Designing a nanobody against a Pelistega DUF1902 protein

The surface covered by this nanobody consists mainly of strands and loops, where acidic side chains lie among hydrophobic ones. It belongs to a DUF1902 domain-containing protein from Pelistega, and the sequence shown may be a single domain. Every structure here is computed rather than measured, as is each judgment that binding rises, falls or holds.

Target: MFKYRVGLPFWRSLARMGITLSVMIEVLHDNEANVFVVTSPNLHGLIVEASDIKALLHEIHSSIDELLYEELSHQVNVNIKIAGVAYV

Starting nanobody: QVQLVESGGGLVQAGGSLRLSCAASGSISGVIRMGWYRQAPGKQRELVAAIYSNGKARYADSVKGRFTISRDNAKNTVYLQMNSLKPGDTAVYYCNLLQNLDGEYDKYWGQGTQVTVSS

The predicted pose of the binder on its target:
Amino acid sequence: MFKYRVGLPFWRSLARMGITLSVMIEVLHDNEANVFVVTSPNLHGLIVEASDIKALLHEIHSSIDELLYEELSHQVNVNIKIAGVAYV
Amino acid sequence: QVQLVESGGGLVQAGGSLRLSCAASGSISGVIRMGWYRQAPGKQRELVAAIYSNGKARYADSVKGRFTISRDNAKNTVYLQMNSLKPGDTAVYYCNLLQNLDGEYDKYWGQGTQVTVSS
């Protein structure tokens, strides 16, 4: 399955043609606050925080879908890739 | 490097209000979250409220409807308006800032400000 990264040239046109979009995420574990924080280097505005991994994954998918729908006005297929994991 | 200066703590009667302020200075680009945590004696530090760079706010269940977090971007300052205070809100309140500069995450804490709610 061909995947095209959000933010590269023509990504909106390729999404309209049904091509799966790739979103990179970074996962931060804030141990003192007992939460996970997720951001994205290529989908700006993605910020998700949860204290549980299962809830985090659900919220990541939901938030990405909302952001992309806001941008594209239609639903798209999305592949999520973890670009990094950090602790603070 | 980031410095956080808290103010506004004190002694207040139950049902009263306080407003906490936290001013950030120094190298303040890349901020993703500012917020307030609290720690009562013998308890773990807990999130009270946070405001994110995308404008969203998050609150602990125990303070929803009573506390409001807000941000003044021009002054790089966050505020916590605390209404309908209860003795259970007694704690040291810490300002916290989470920063991401090119994939390097740093977290900063203030020195804390005491809030005491008497019955």

Numbering runs sequentially along each chain and follows no antibody scheme. In the starting model, the binder's CDR1 residue R33 forms a salt bridge with target D30. In CDR2, Y52 and N54 rest on target I47, while R58 pairs with target E49. In CDR3, L98 and Y105 cover target L28, and K107 pairs with target D30 and E32. Each new design is made from the working design, the best so far, and compared with it.

How should the Y52->L variant rank against the starting nanobody in binding the target?

Prediction: Far above it. The CDR2 tyrosine lies against target I47 and E49. Leucine keeps those contacts and adds target V48, while binder I32 settles onto I47 and binder L98 leaves target L28. A compact aliphatic side chain probably fits this stretch of strand better than a bulky aromatic ring. This becomes the working design.

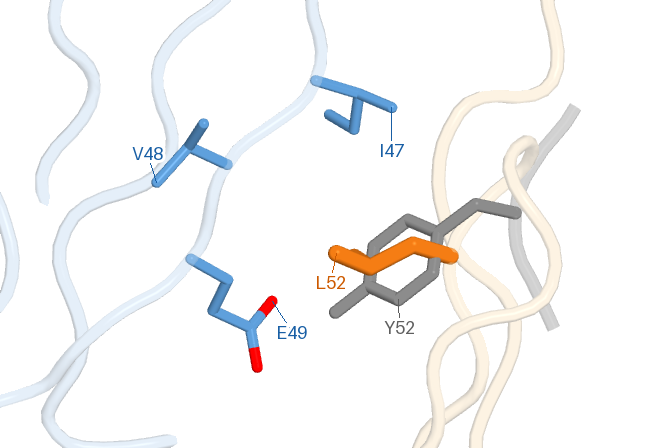
Y52->L beside target I47, V48 and E49, with the old side chain in gray, the new one in orange and target residues in blue. Dashes in these pictures mark polar contacts in a single prediction; some don't hold up in repeat predictions, and the text doesn't count them.

Which word fits the binding of the N54->G variant: stronger or weaker?

Prediction: Weaker. In CDR2, N54 rests against target I47 and hydrogen-bonds to its backbone. Glycine has no side chain and hardly reaches I47. The cost could come from lost contact or from a more flexible loop. N54 stays.

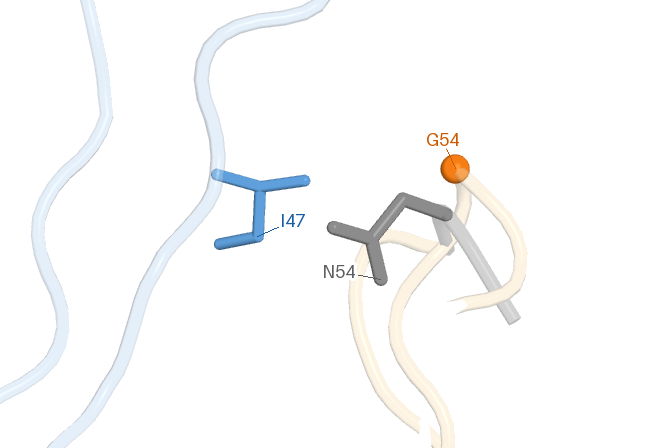
N54->G beside target I47.

Does I32->F + K56->E compromise binding?

Prediction: Yes, severely. Binder I32 in CDR1 sits on target I47, and binder K56 in CDR2 forms a salt bridge with target E59. The variant cannot be placed reliably on the target, so its contacts are unknown. Phenylalanine may crowd the site and glutamate may repel E59, but their effects cannot be separated. Both are discarded.

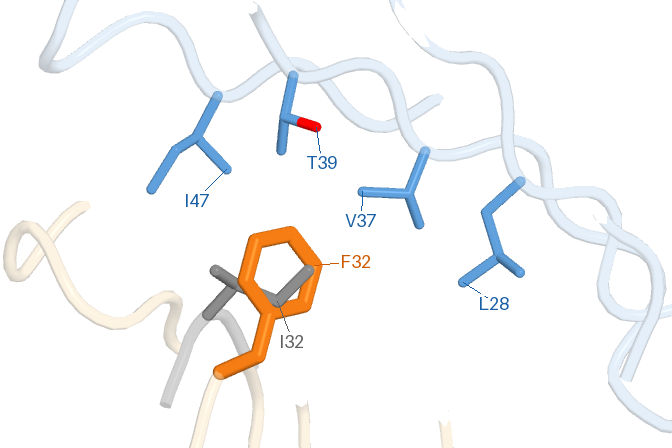
I32->F beside target L28, V37, T39 and I47.

Where should the R58->K variant rank against the working design?

Prediction: About level. The CDR2 arginine touches target V35 and forms a salt bridge with target E49. Lysine instead hydrogen-bonds to the E49 backbone and pairs with target E59, which binder K56 gives up. With other small shifts, this looks like an even exchange of partners. R58 remains for now.

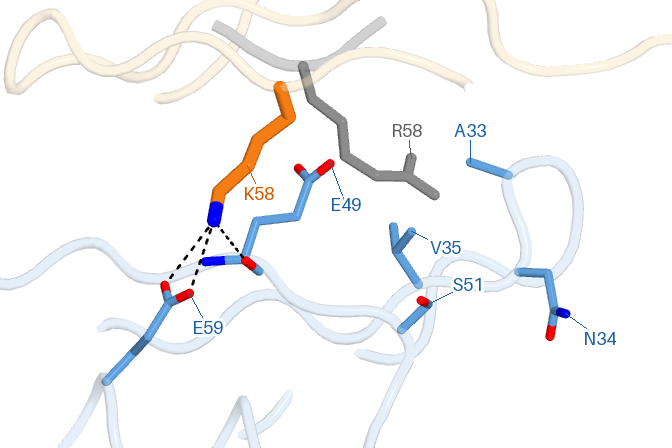
R58->K beside target A33, N34, V35, E49, S51 and E59.

Is binding stronger or weaker with N100->H?

Prediction: Neither; about equal. Asparagine and histidine at this CDR3 position both only graze target E26 and T39. Elsewhere, binder L98 regains target L28 and binder R58 loses target V35. The position seems too peripheral for this swap to matter, and N100 is kept.

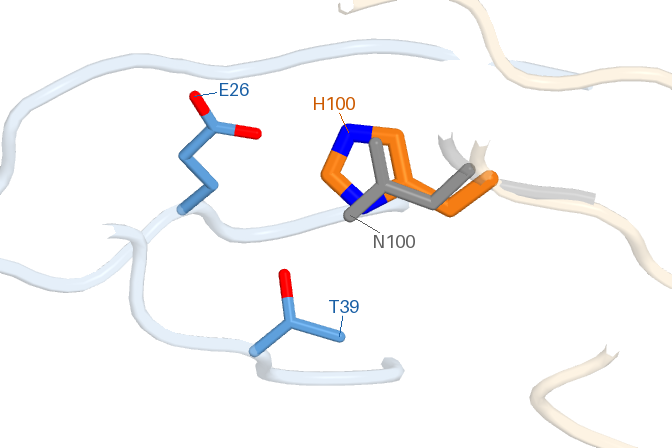
N100->H beside target E26 and T39.

Does I32->V harm binding?

Prediction: Yes, binding is compromised. Valine still touches target I47 from CDR1, as isoleucine does, although binder R58 loses target V35. The contacts alone do not explain the drop. Being one carbon smaller, valine may fill the hydrophobic space less completely. The working design keeps I32.

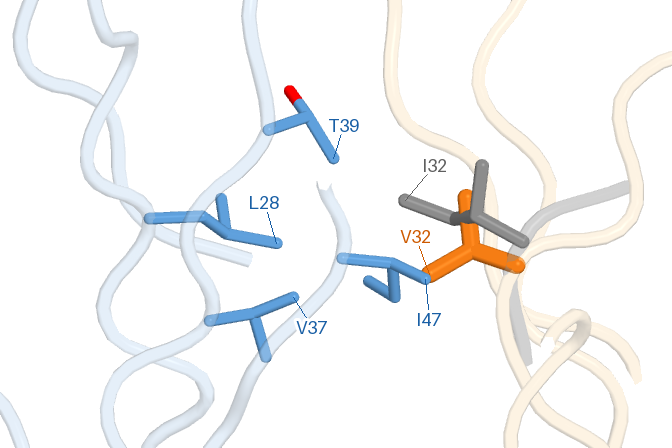
I32->V beside target L28, V37, T39 and I47.

How should the N54->S variant be ranked against the working design?

Prediction: Roughly level. Serine gives up the asparagine's hydrogen bond to the backbone of target I47 and makes only faint contact there. Framework Y37 of the binder also leaves target E32. Since serine loses the same I47 contacts as glycine without the penalty, glycine's flexibility is the likelier cause of that earlier drop. N54 is retained.

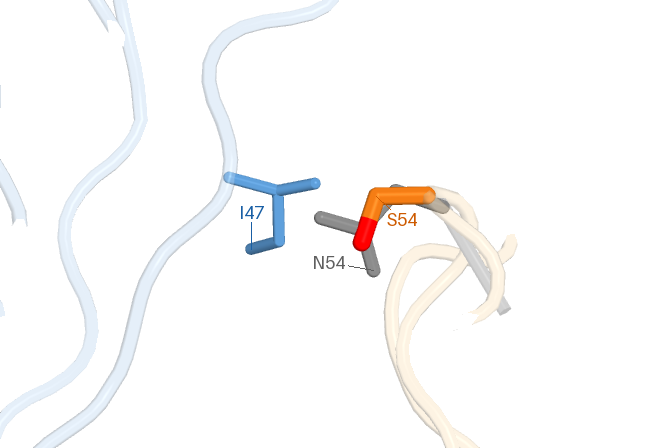
N54->S beside target I47.

Which describes the binding of the K107->N variant: stronger or weaker?

Prediction: Stronger. The CDR3 lysine forms salt bridges with target D30 and E32, whereas asparagine hydrogen-bonds to D30 and lies against E32. Binder R33, L98 and Y105 gain contact with target E49, L28 and A86 respectively, while binder I32, Y37 and R58 lose some packing. The shorter polar side chain may let CDR3 sit more snugly, outweighing the lost charge. N107 joins the working design.

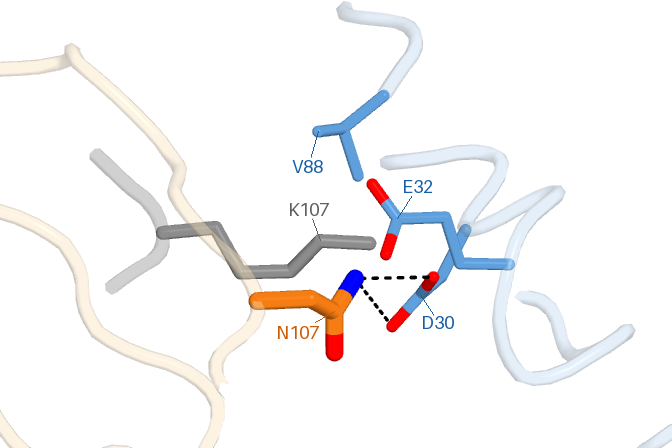
K107->N beside target D30, E32 and V88.

Is binding compromised by N107->F?

Prediction: Yes, badly. The asparagine hydrogen-bonds to target D30 and touches E32, but with phenylalanine no dependable model of the complex emerges. A large nonpolar ring cannot donate hydrogen bonds as lysine and asparagine do, so it is probably ill suited to this acidic spot. N107 stays.

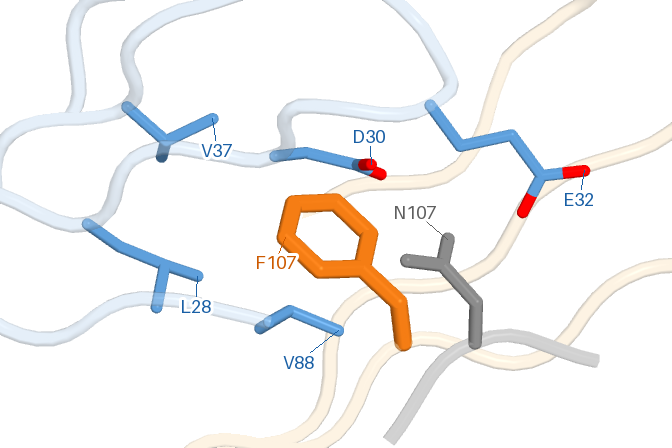
N107->F beside target L28, D30, E32, V37 and V88.

Where does the R33->I variant stand relative to the working design in binding?

Prediction: Far below it. From CDR1, R33 forms salt bridges with target D30 and E49. Isoleucine can make neither, and the nanobody adopts a different pose in which I33 touches target F10. This suggests that the arginine anchors the binder on the acidic surface. The substitution is dropped.

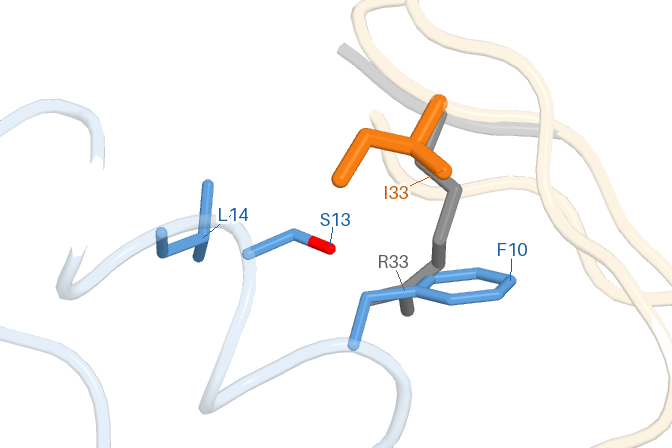
R33->I beside target F10, S13 and L14, with the earlier binder superimposed on the variant's pose.

With N107 now in place, does R58->K make binding stronger or weaker?

Prediction: Stronger. Lysine again trades the salt bridge to target E49 for one to E59, along with a hydrogen bond to the E49 backbone. This time new hydrogen bonds also form from framework Y37 to target E49, from the backbone of framework R45 to target N34, and from binder N107 to target E32. Binder L52 and L98 lose a little packing. The added polar network may explain why a previously neutral substitution helps in this background. K58 is carried forward.

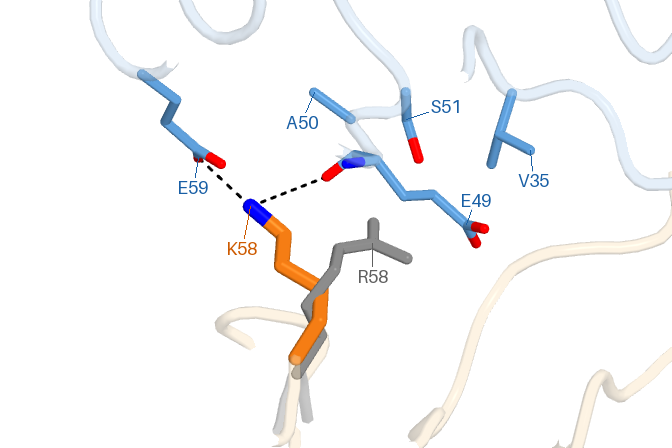
R58->K beside target V35, E49, A50, S51 and E59.

Does L52->I compromise binding?

Prediction: Yes, greatly. Isoleucine keeps leucine's contact with target I47 and adds E49, and binder I32 returns to I47. However, the framework hydrogen bonds to target E49 and N34 vanish, as does a salt bridge that binder K56 now makes with target E66. Branching closer to the backbone may shift how the whole nanobody sits. Given the tyrosine result too, shape appears to matter more here than hydrophobicity alone. L52 stays.

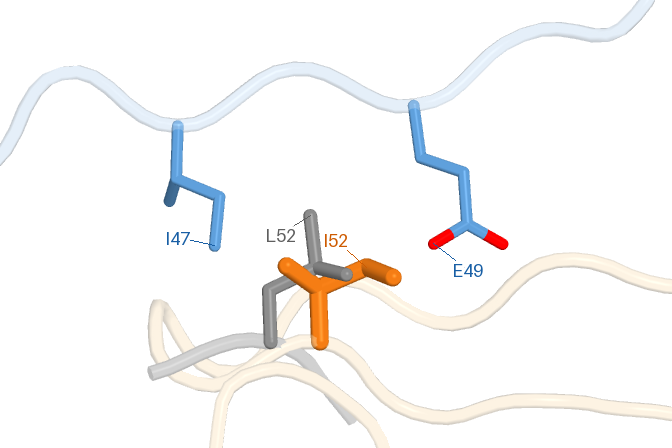
L52->I beside target I47 and E49.

How should the S53->A variant rank against the working design?

Prediction: Level with it. Serine and alanine at this CDR2 position both merely brush target I47, so the hydroxyl seems dispensable. Neighbouring binder N54 gains packing and a backbone hydrogen bond at target G45, without a clear benefit. S53 is kept.

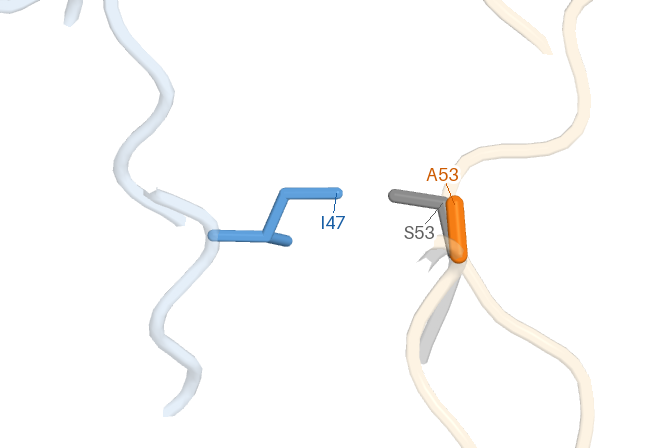
S53->A beside target I47.

Should the binding of the Y105->R variant be called stronger or weaker?

Prediction: Neither; much the same. The CDR3 tyrosine hydrogen-bonds to target E26 and lies across E26, L28 and A86. Arginine forms a salt bridge with E26 and still touches L28, but loses A86. Both side chains combine a nonpolar stretch with a polar tip, and the new charge pair may offset the lost packing. Y105 remains.

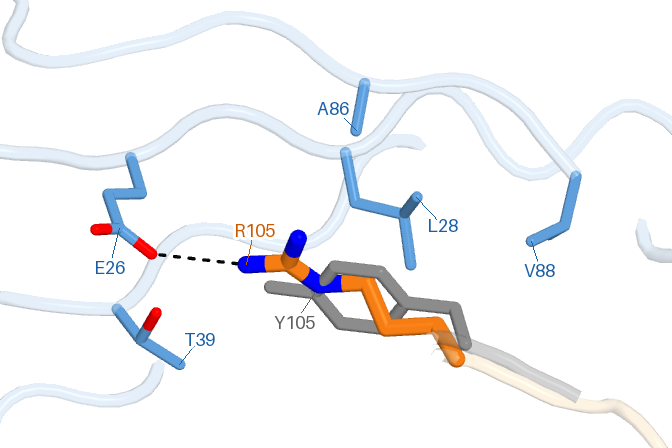
Y105->R beside target E26, L28, T39, A86 and V88.

Does binding suffer with R33->E?

Prediction: Yes, heavily. Glutamate replaces the arginine that bridges target D30 and E49, and no trustworthy binding arrangement is found. Repulsion from those acids is likely. Because neutral isoleucine also fares very poorly, losing the positive side chain may be enough by itself. R33 is retained.

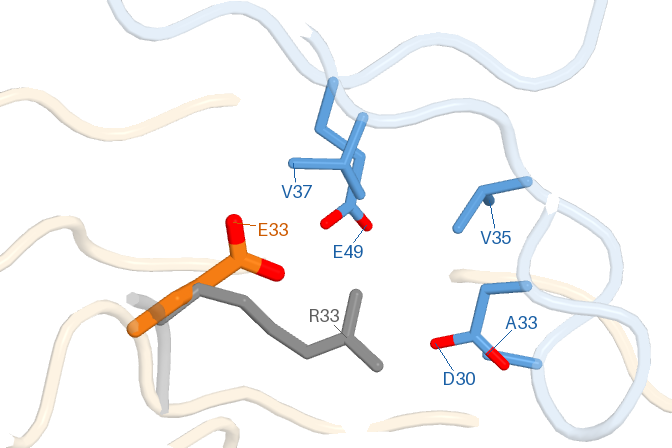
R33->E beside target D30, A33, V35, V37 and E49, with the variant superimposed on the earlier design's pose.

Where should the I32->L + E104->R variant rank against the working design?

Prediction: Above it. In CDR1, I32 by now only skims target V37 and I47, whereas leucine nestles against T39 and I47. Binder L98 regains target V37, and binder Y105 loses some contact with target E26. Position 104 in CDR3 makes no lasting target contact as either residue, though reversing its charge could suit the acidic surface from a distance. Neither substitution is tested alone, so the gain belongs to the pair. Both enter the working design.

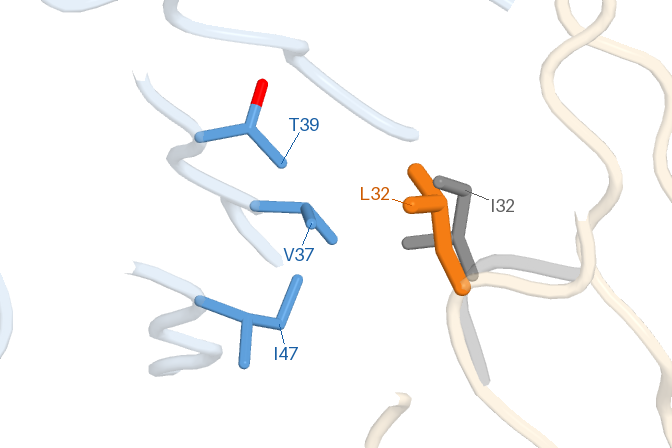
I32->L beside target V37, T39 and I47.

Is the S53->N variant's binding stronger or weaker?

Prediction: Neither; about equal. Like serine and alanine, asparagine scarcely meets target I47, which suggests that this CDR2 side chain contributes little to the interface. S53 stays.

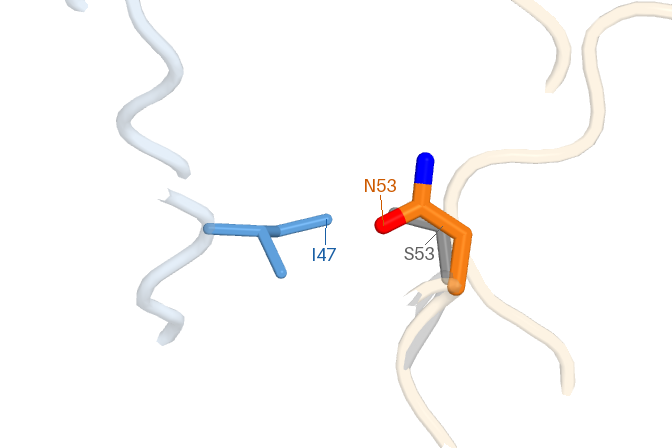
S53->N beside target I47.

The best design overall carries I32->L + Y52->L + R58->K + E104->R + K107->N. It is predicted to bind far better than the starting nanobody, and its interface is modelled with confidence.

Final nanobody: QVQLVESGGGLVQAGGSLRLSCAASGSISGVLRMGWYRQAPGKQRELVAAILSNGKAKYADSVKGRFTISRDNAKNTVYLQMNSLKPGDTAVYYCNLLQNLDGRYDNYWGQGTQVTVSS

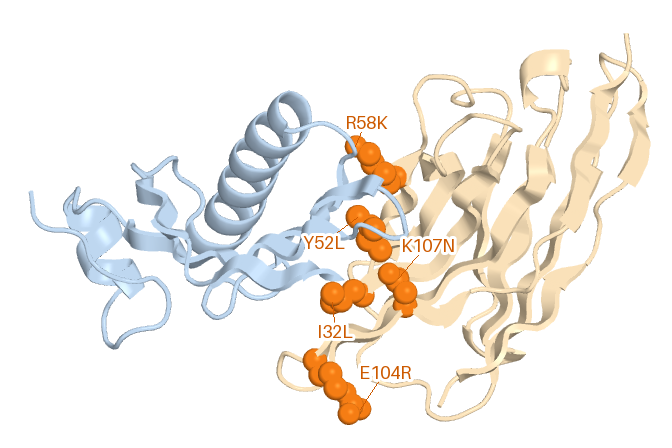
The whole final complex, with the target in pale blue, the binder in pale orange and side chains that differ from the start as orange spheres.

For this target, the predictions favor well-fitted aliphatic side chains over the hydrophobic strands. Binder position 52 does best as leucine on target I47, with tyrosine and isoleucine far behind. Leucine at 32, favored together with arginine at 104, covers target T39 and I47. Binder L98 and Y105 cover target L28, V37 and A86, and arginine is tolerated at 105.

Around this patch, the predictions favor positive or hydrogen-bonding partners for the target's acids. Binder R33 bridges D30 and E49, K56 pairs with E66, and K58 pairs with E59, a benefit seen only once N107 is present. At 107, neutral asparagine suits target D30 and E32 better than lysine. Framework Y37, R45 and W109 add contacts around target E32, A33, N34 and E49.

Binder positions 53 and 100 tolerate the substitutions tried, and 54 accepts serine. The predictions argue against removing or reversing the charge at 33, phenylalanine at 107, isoleucine at 52, valine at 32, glycine at 54, and the combination of phenylalanine at 32 with glutamate at 56.